# Mutations in a minibinder against an HMA domain-containing protein

The starting design is an 82-residue helical minibinder that rests its first, fourth and fifth helices against its target, an HMA domain-containing protein.

Target sequence: MKTTITIRGTHCKACKALIEDVCSDFKEIASCTVDFATGKTDIEHTDELNWDELKREIESAGDYKVELAHNI

Starting design: SIIMVAKEVLLKVKRGEISIDEAERELRRRLPEDPEVVDVLVSILREGGMSEEELRALQREWQRRNPDVAAAIALYIRVMMQ

This is the structural model for those sequences.
Amino acid sequence: MKTTITIRGTHCKACKALIEDVCSDFKEIASCTVDFATGKTDIEHTDELNWDELKREIESAGDYKVELAHNI
Amino acid sequence: SIIMVAKEVLLKVKRGEISIDEAERELRRRLPEDPEVVDVLVSILREGGMSEEELRALQREWQRRNPDVAAAIALYIRVMMQ
Repeated sequence: MKTTITIRGTHCKACKALIEDVCSDFKEIASCTVDFATGKTDIEHTDELNWDELKREIESAGDYKVELAHNI
Repeated sequence: SIIMVAKEVLLKVKRGEISIDEAERELRRRLPEDPEVVDVLVSILREGGMSEEELRALQREWQRRNPDVAAAIALYIRVMMQ
């Protein structure tokens, strides 16, 4: 299944690559593509993905803020 | 990418497969356009014993100057300290 999130604080190509590396540690993630200019992040994943854990791992890697989709 | 190359080299150092001198040579060879990234990573490796707190402070200093360096420091923390 595919989900789009926004990550604030992405400013460079290395930031994109770092976040994609964090995602690669999750076996539930098949692909992660970061647009560092907008922070838009497309994730292909299983329904077993723990979003709170992913958010914590990304935000611990640097000065990033993961904005998960709002159900409003 | 900077992160993929750095990760491969740092893992080899962590596993004891190469020396710091060998790591410097490989990083400079594979990242010829990123001398600041290589200089800072090698400096951290040779210093040894920097705490995560010290590394996060260094990461914050580099964020404005060269965010590629800041990202590489973050990778160092992920590979070498976690």

Binder I3, A71 and A74 cover a nonpolar patch formed by target A14, A17 and L18, while binder P67 and D68 meet target C12 and A14, respectively. Binder K7 forms a salt bridge with target D21, and binder R78 pairs with target D21 and D25 while lying against V22. Binder R56 hydrogen-bonds to the target backbone at S60 and A61, and binder Q59 does so at A61.

All structures and outcomes here are computed predictions, so real binding may differ. Each mutant is made from, and compared with, the best binder so far, called the template.

## A71W/A74V/R78M

A71W/A74V/R78M comes out far behind in the prediction and cannot be placed reliably on the target. In helix 5, larger side chains replace the alanines facing target A14 and L18, and methionine removes the charge that pairs with target D21 and D25. Crowding, lost salt bridges or both may be responsible.

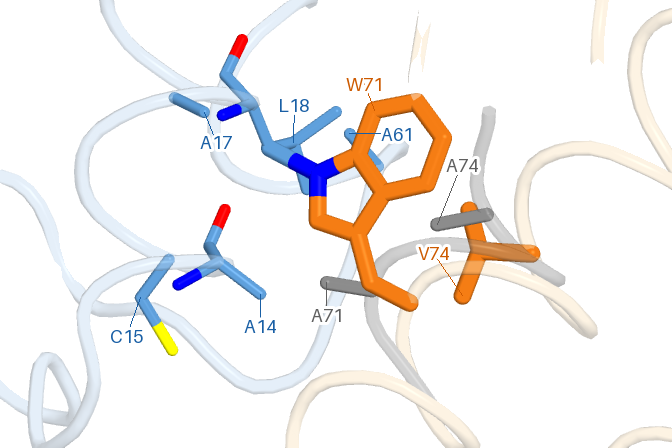
A71W and A74V beside target A14 and L18, with old side chains gray, new ones orange and target residues blue. In every panel, a dashed line is a polar contact in that particular model; some don't hold up in repeat predictions, and the text doesn't count them.

## K7E/R56E

K7E/R56E also falls far behind, with no dependable binding pose. Glutamate at position 7 would be expected to repel target D21, and at position 56 it cannot donate arginine's hydrogen bonds to the target backbone.

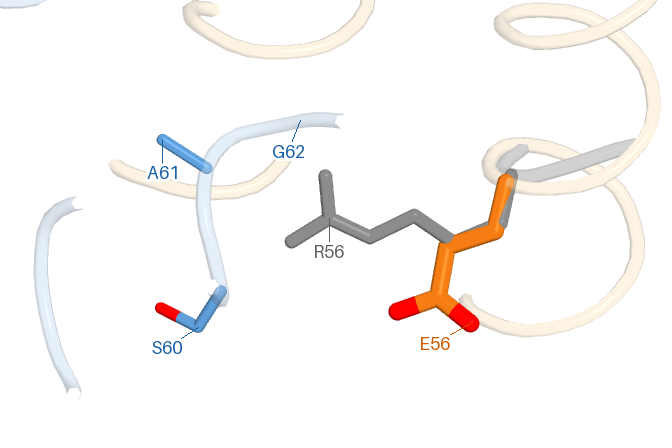
R56E, overlaid on the template's pose, near target S60, A61 and G62.

## M4E/L10F/V69A

The prediction puts M4E/L10F/V69A about level with the template, which is retained. These positions in helices 1 and 5 make no consistent target contact before or after mutation, which may explain the tolerance.

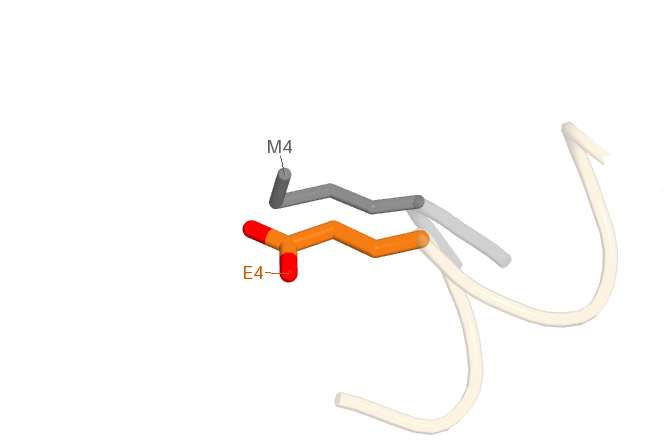
M4E, with no target residue near enough to draw.

## I3W/R78V

I3W/R78V comes out far behind, and its placement is uncertain. Tryptophan may be too bulky for the space isoleucine fills against target A14, A17 and L18, while the short, uncharged valine cannot pair with target D21 or D25.

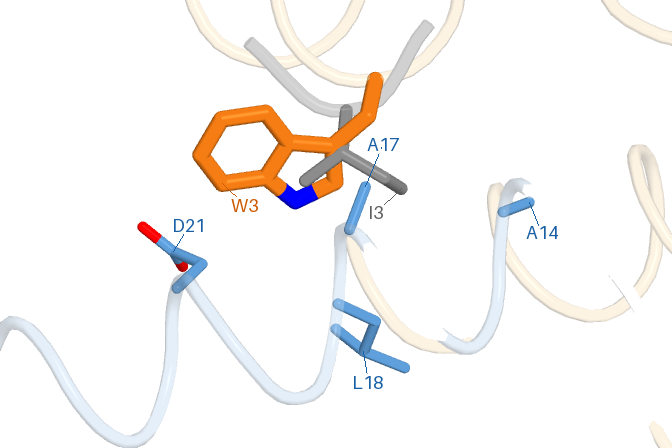
I3W beside target A14, A17, L18 and D21.

## K7R/Q59K

K7R/Q59K lands far behind in the prediction, without a convincing pose. Arginine preserves the charge facing target D21 but has a broader tip, and lysine replaces the neutral amide bonded to the backbone of target A61. Either change could upset the geometry of these polar contacts.

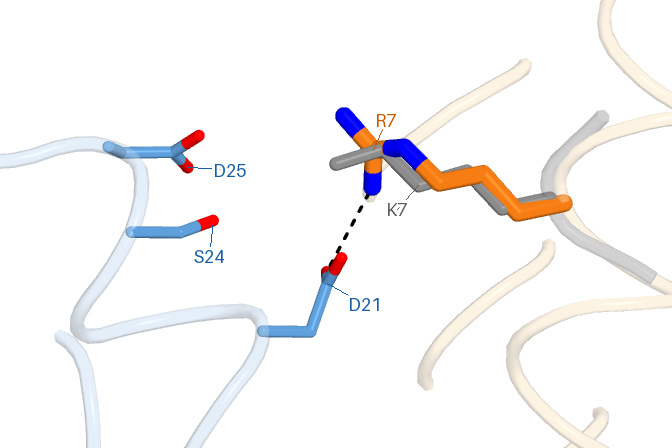
K7R near target D21, S24 and D25.

## S43R/R78K

S43R/R78K comes out ahead in the prediction and becomes the template. Lysine keeps both salt bridges to target D21 and D25 and the packing against V22, while position 43, in helix 3, has no lasting target contact as either residue. These contacts do not explain the gain or show which mutation supplies it.

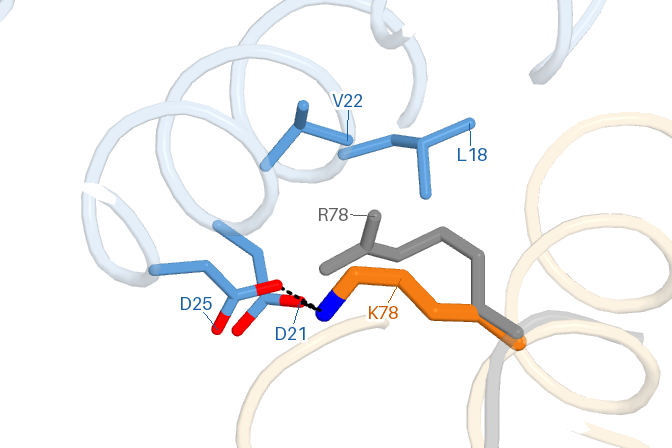
R78K with target L18, D21, V22 and D25.

## I3L/P67V

I3L/P67V falls behind the new template. Valine still meets target C12, but leucine reaches only target A17 and L18, giving up A14. Binder D68 also loses its packing on target A14 and the backbone hydrogen bond it makes there in the template, suggesting that this end of the interface loosens.

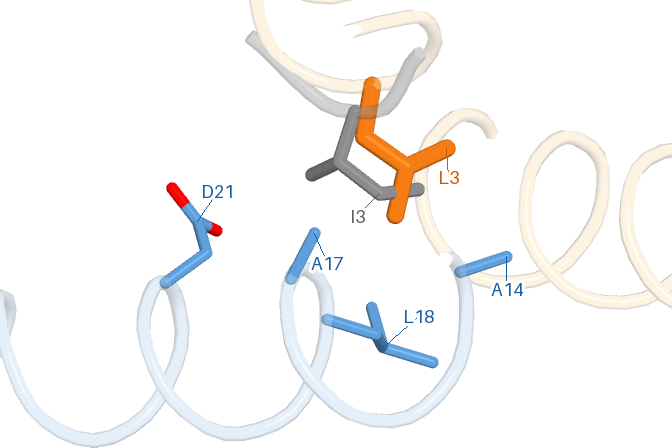
I3L next to target A14, A17 and L18.

## I3V/D34E/A74T

I3V/D34E/A74T finishes far behind, with no reliable docking. Valine shortens the side chain on the nonpolar patch, and threonine adds a branch and a hydroxyl where alanine only grazes target L18 and A61. Binder D34, in a loop without steady target contact, seems a less likely cause.

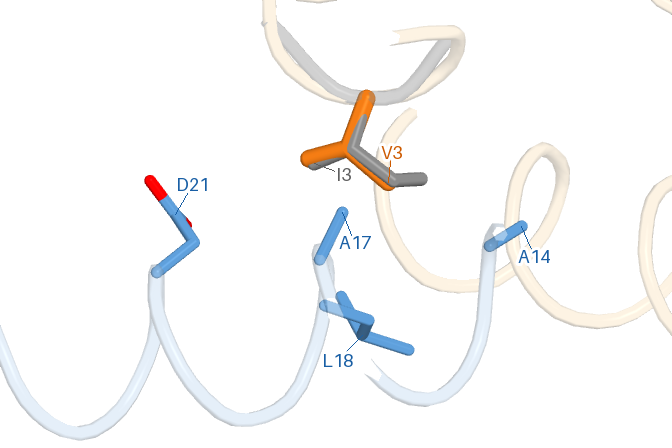
I3V beside target A14, A17 and L18.

## I2V/K7M/A74L

The prediction leaves I2V/K7M/A74L far behind and its pose unresolved. Methionine cannot form the salt bridge to target D21, and leucine may crowd target L18 and A61. Binder I2 has no regular target contact to lose.

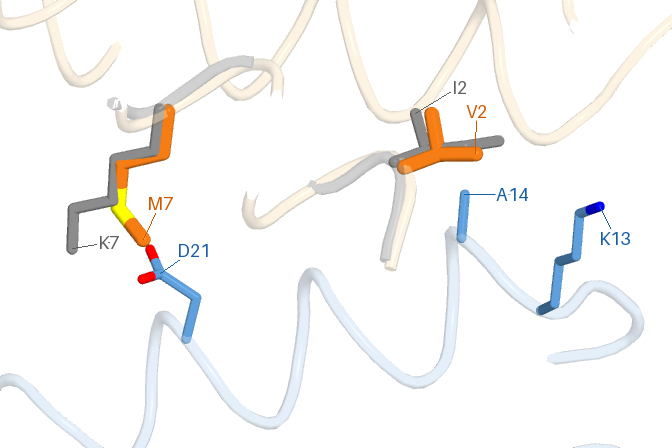
K7M and I2V, overlaid on the template's pose, with target K13, A14 and D21.

## R56A/P67L

R56A/P67L comes out about even and is not carried forward. Alanine gives up the hydrogen bonds to target S60 and A61, while leucine touches target H11 as well as C12. Either those bonds are dispensable or the added packing offsets their loss.

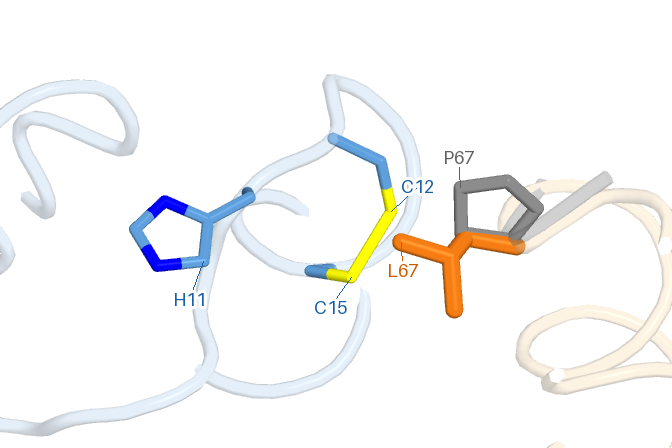
P67L with target H11, C12 and C15.

## R56L/Q59L

R56L/Q59L drops far behind and has no trustworthy pose. Leucine side chains cannot hydrogen-bond, so helix 4 loses both links to the target backbone at S60 and A61. Given the tolerance of R56A/P67L, binder Q59 may be the more important link, or at least one may be needed.

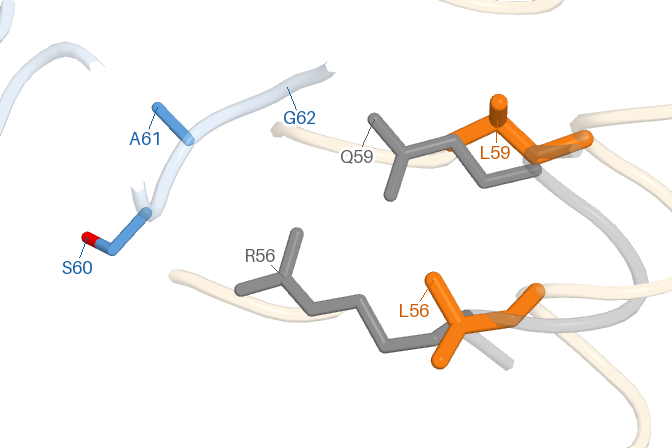
R56L and Q59L near target S60, A61 and G62.

## I3L/D34Y/K78I

I3L/D34Y/K78I ends far behind in the prediction, with its position on the target unclear. Isoleucine at 78 removes the positive partner of target D21 and D25, a plausible cause, although the altered branching at position 3 and the loop tyrosine may contribute.

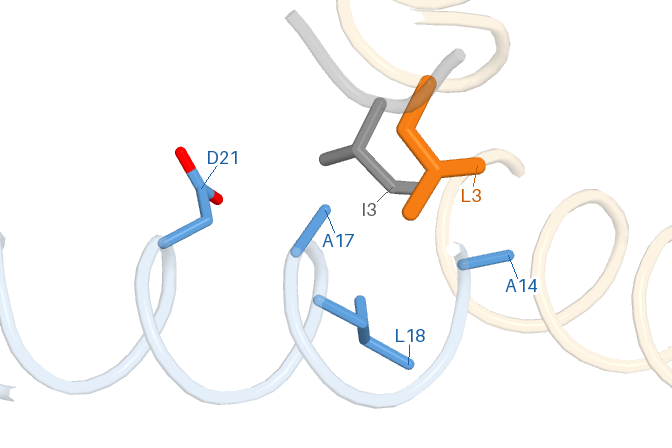
I3L near target A14, A17, L18 and D21.

## R56Q/L75N

R56Q/L75N comes out far behind, and no clear pose emerges. Glutamine has less reach toward target S60 and A61 than arginine, and asparagine puts a polar group where leucine brushes target L18 and D21. Since an earlier mutant tolerates losing binder R56, suspicion falls more on position 75.

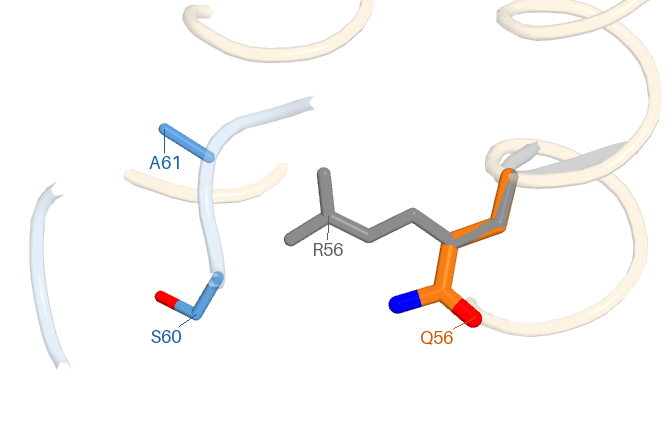
R56Q, overlaid on the template's pose, beside target S60 and A61.

## I3M/K78R

With I3M/K78R, the design falls far behind. Arginine retains the contacts with target D21, V22 and D25, but methionine holds only A17 of the nonpolar patch, and binder D68 loses its hydrogen bond to target A14. Poorer packing probably matters, though reverting position 78 may also cost something.

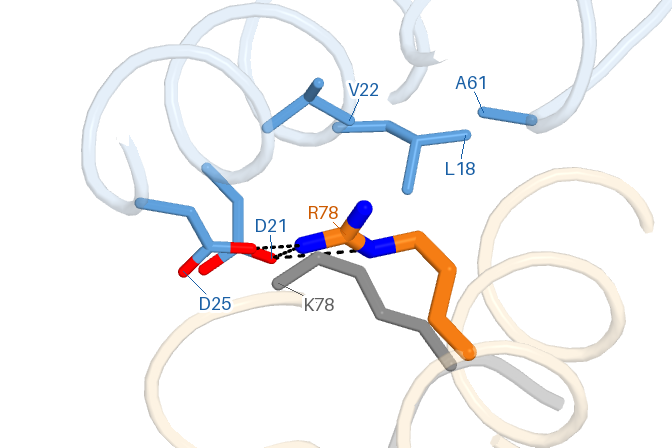
K78R among target L18, D21, V22 and D25.

## L10F/V69A/L75M

The prediction puts L10F/V69A/L75M ahead, making it the template. The flexible methionine packs against target D21, which leucine only skims, while positions 10 and 69 still lack steady target contacts. L75M is the likeliest contributor, since the other two appear in an earlier neutral mutant, but it is not tested alone.

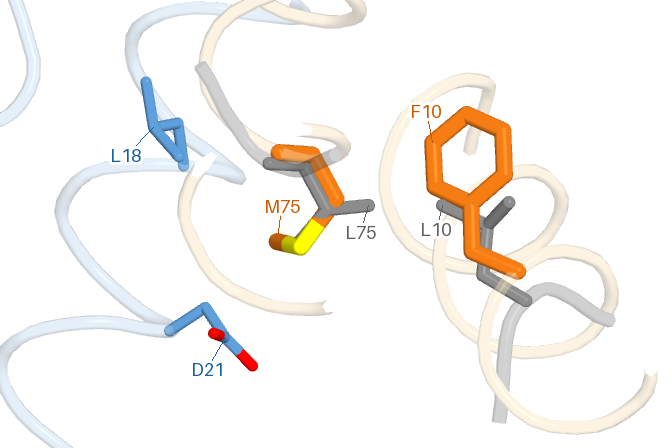
L75M and L10F with target L18 and D21.

## I3V/P67E/K78R

I3V/P67E/K78R comes out behind. Valine keeps the template's contacts with target A14 and A17, glutamate still meets target C12, and arginine retains both salt bridges while adding a backbone hydrogen bond to target D21. However, binder D68 again loses its hydrogen bond to target A14, which may outweigh that addition.

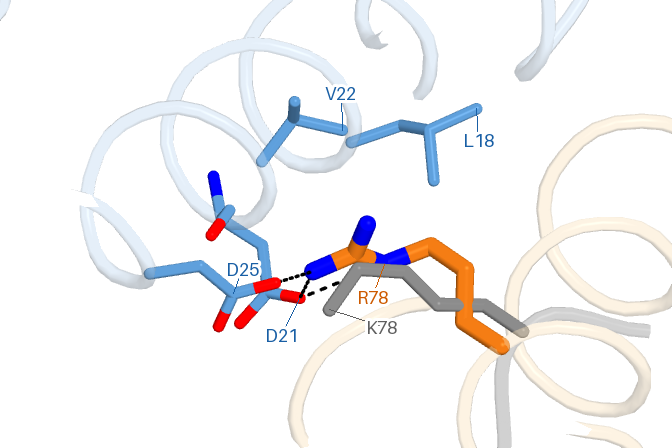
K78R beside target L18, D21, V22 and D25.

## M4P/V9I

M4P/V9I moves ahead in the prediction and is kept. Proline gives up methionine's glancing contact with target D21, and position 9 has no steady target contact either way. The contacts do not account for the gain, which might arise from the shape or internal packing of helix 1.

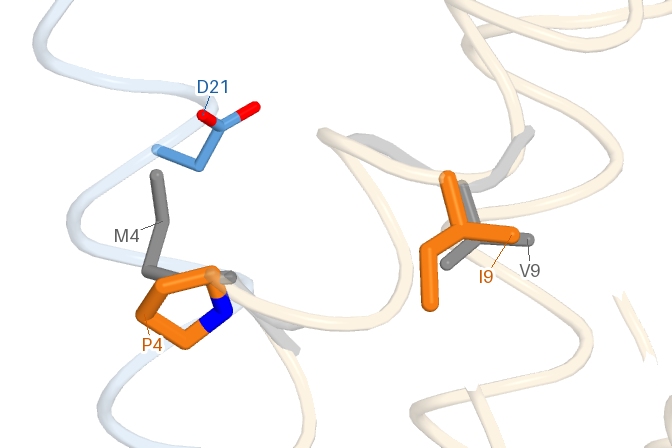
M4P and V9I with target D21.

## The final design and what the target favors

The best design carries M4P/V9I/L10F/S43R/V69A/L75M/R78K. It comes out far ahead of the starting design, with a confidently predicted interface.

Final design: SIIPVAKEIFLKVKRGEISIDEAERELRRRLPEDPEVVDVLVRILREGGMSEEELRALQREWQRRNPDAAAAIAMYIKVMMQ

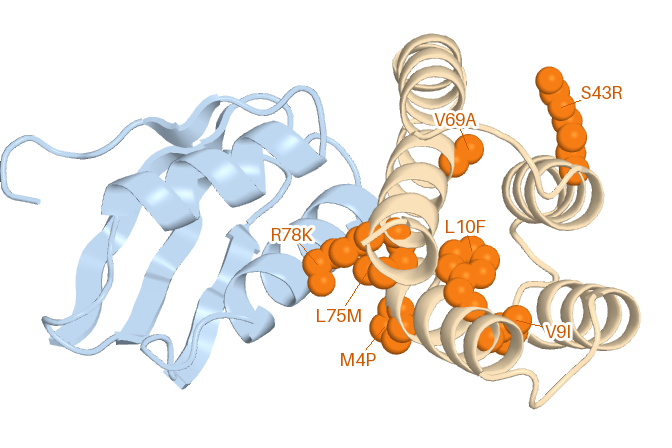
The final complex, with the target pale blue, the binder pale orange and side chains that differ from the start as orange spheres.

The predictions favor lysines at binder positions 7 and 78, the first paired with target D21 and the second with D21 and D25, and a methionine at 75 packed alongside. Over target A14, A17 and L18, they favor isoleucine at binder position 3 and small alanines at 71 and 74. Backbone hydrogen bonds complete the interface, from binder D68 to target A14 and from binder Q59 and R56 to the target's S60–A61 segment. Binder R56 and P67 appear more adaptable, tolerating alanine and leucine together.

The changes to avoid, all inferred from combined mutations, are removing the positive charge at 7 or 78, reshaping I3, enlarging 71 or 74, making 75 polar, replacing Q59 and disturbing the hydrogen bond made by D68.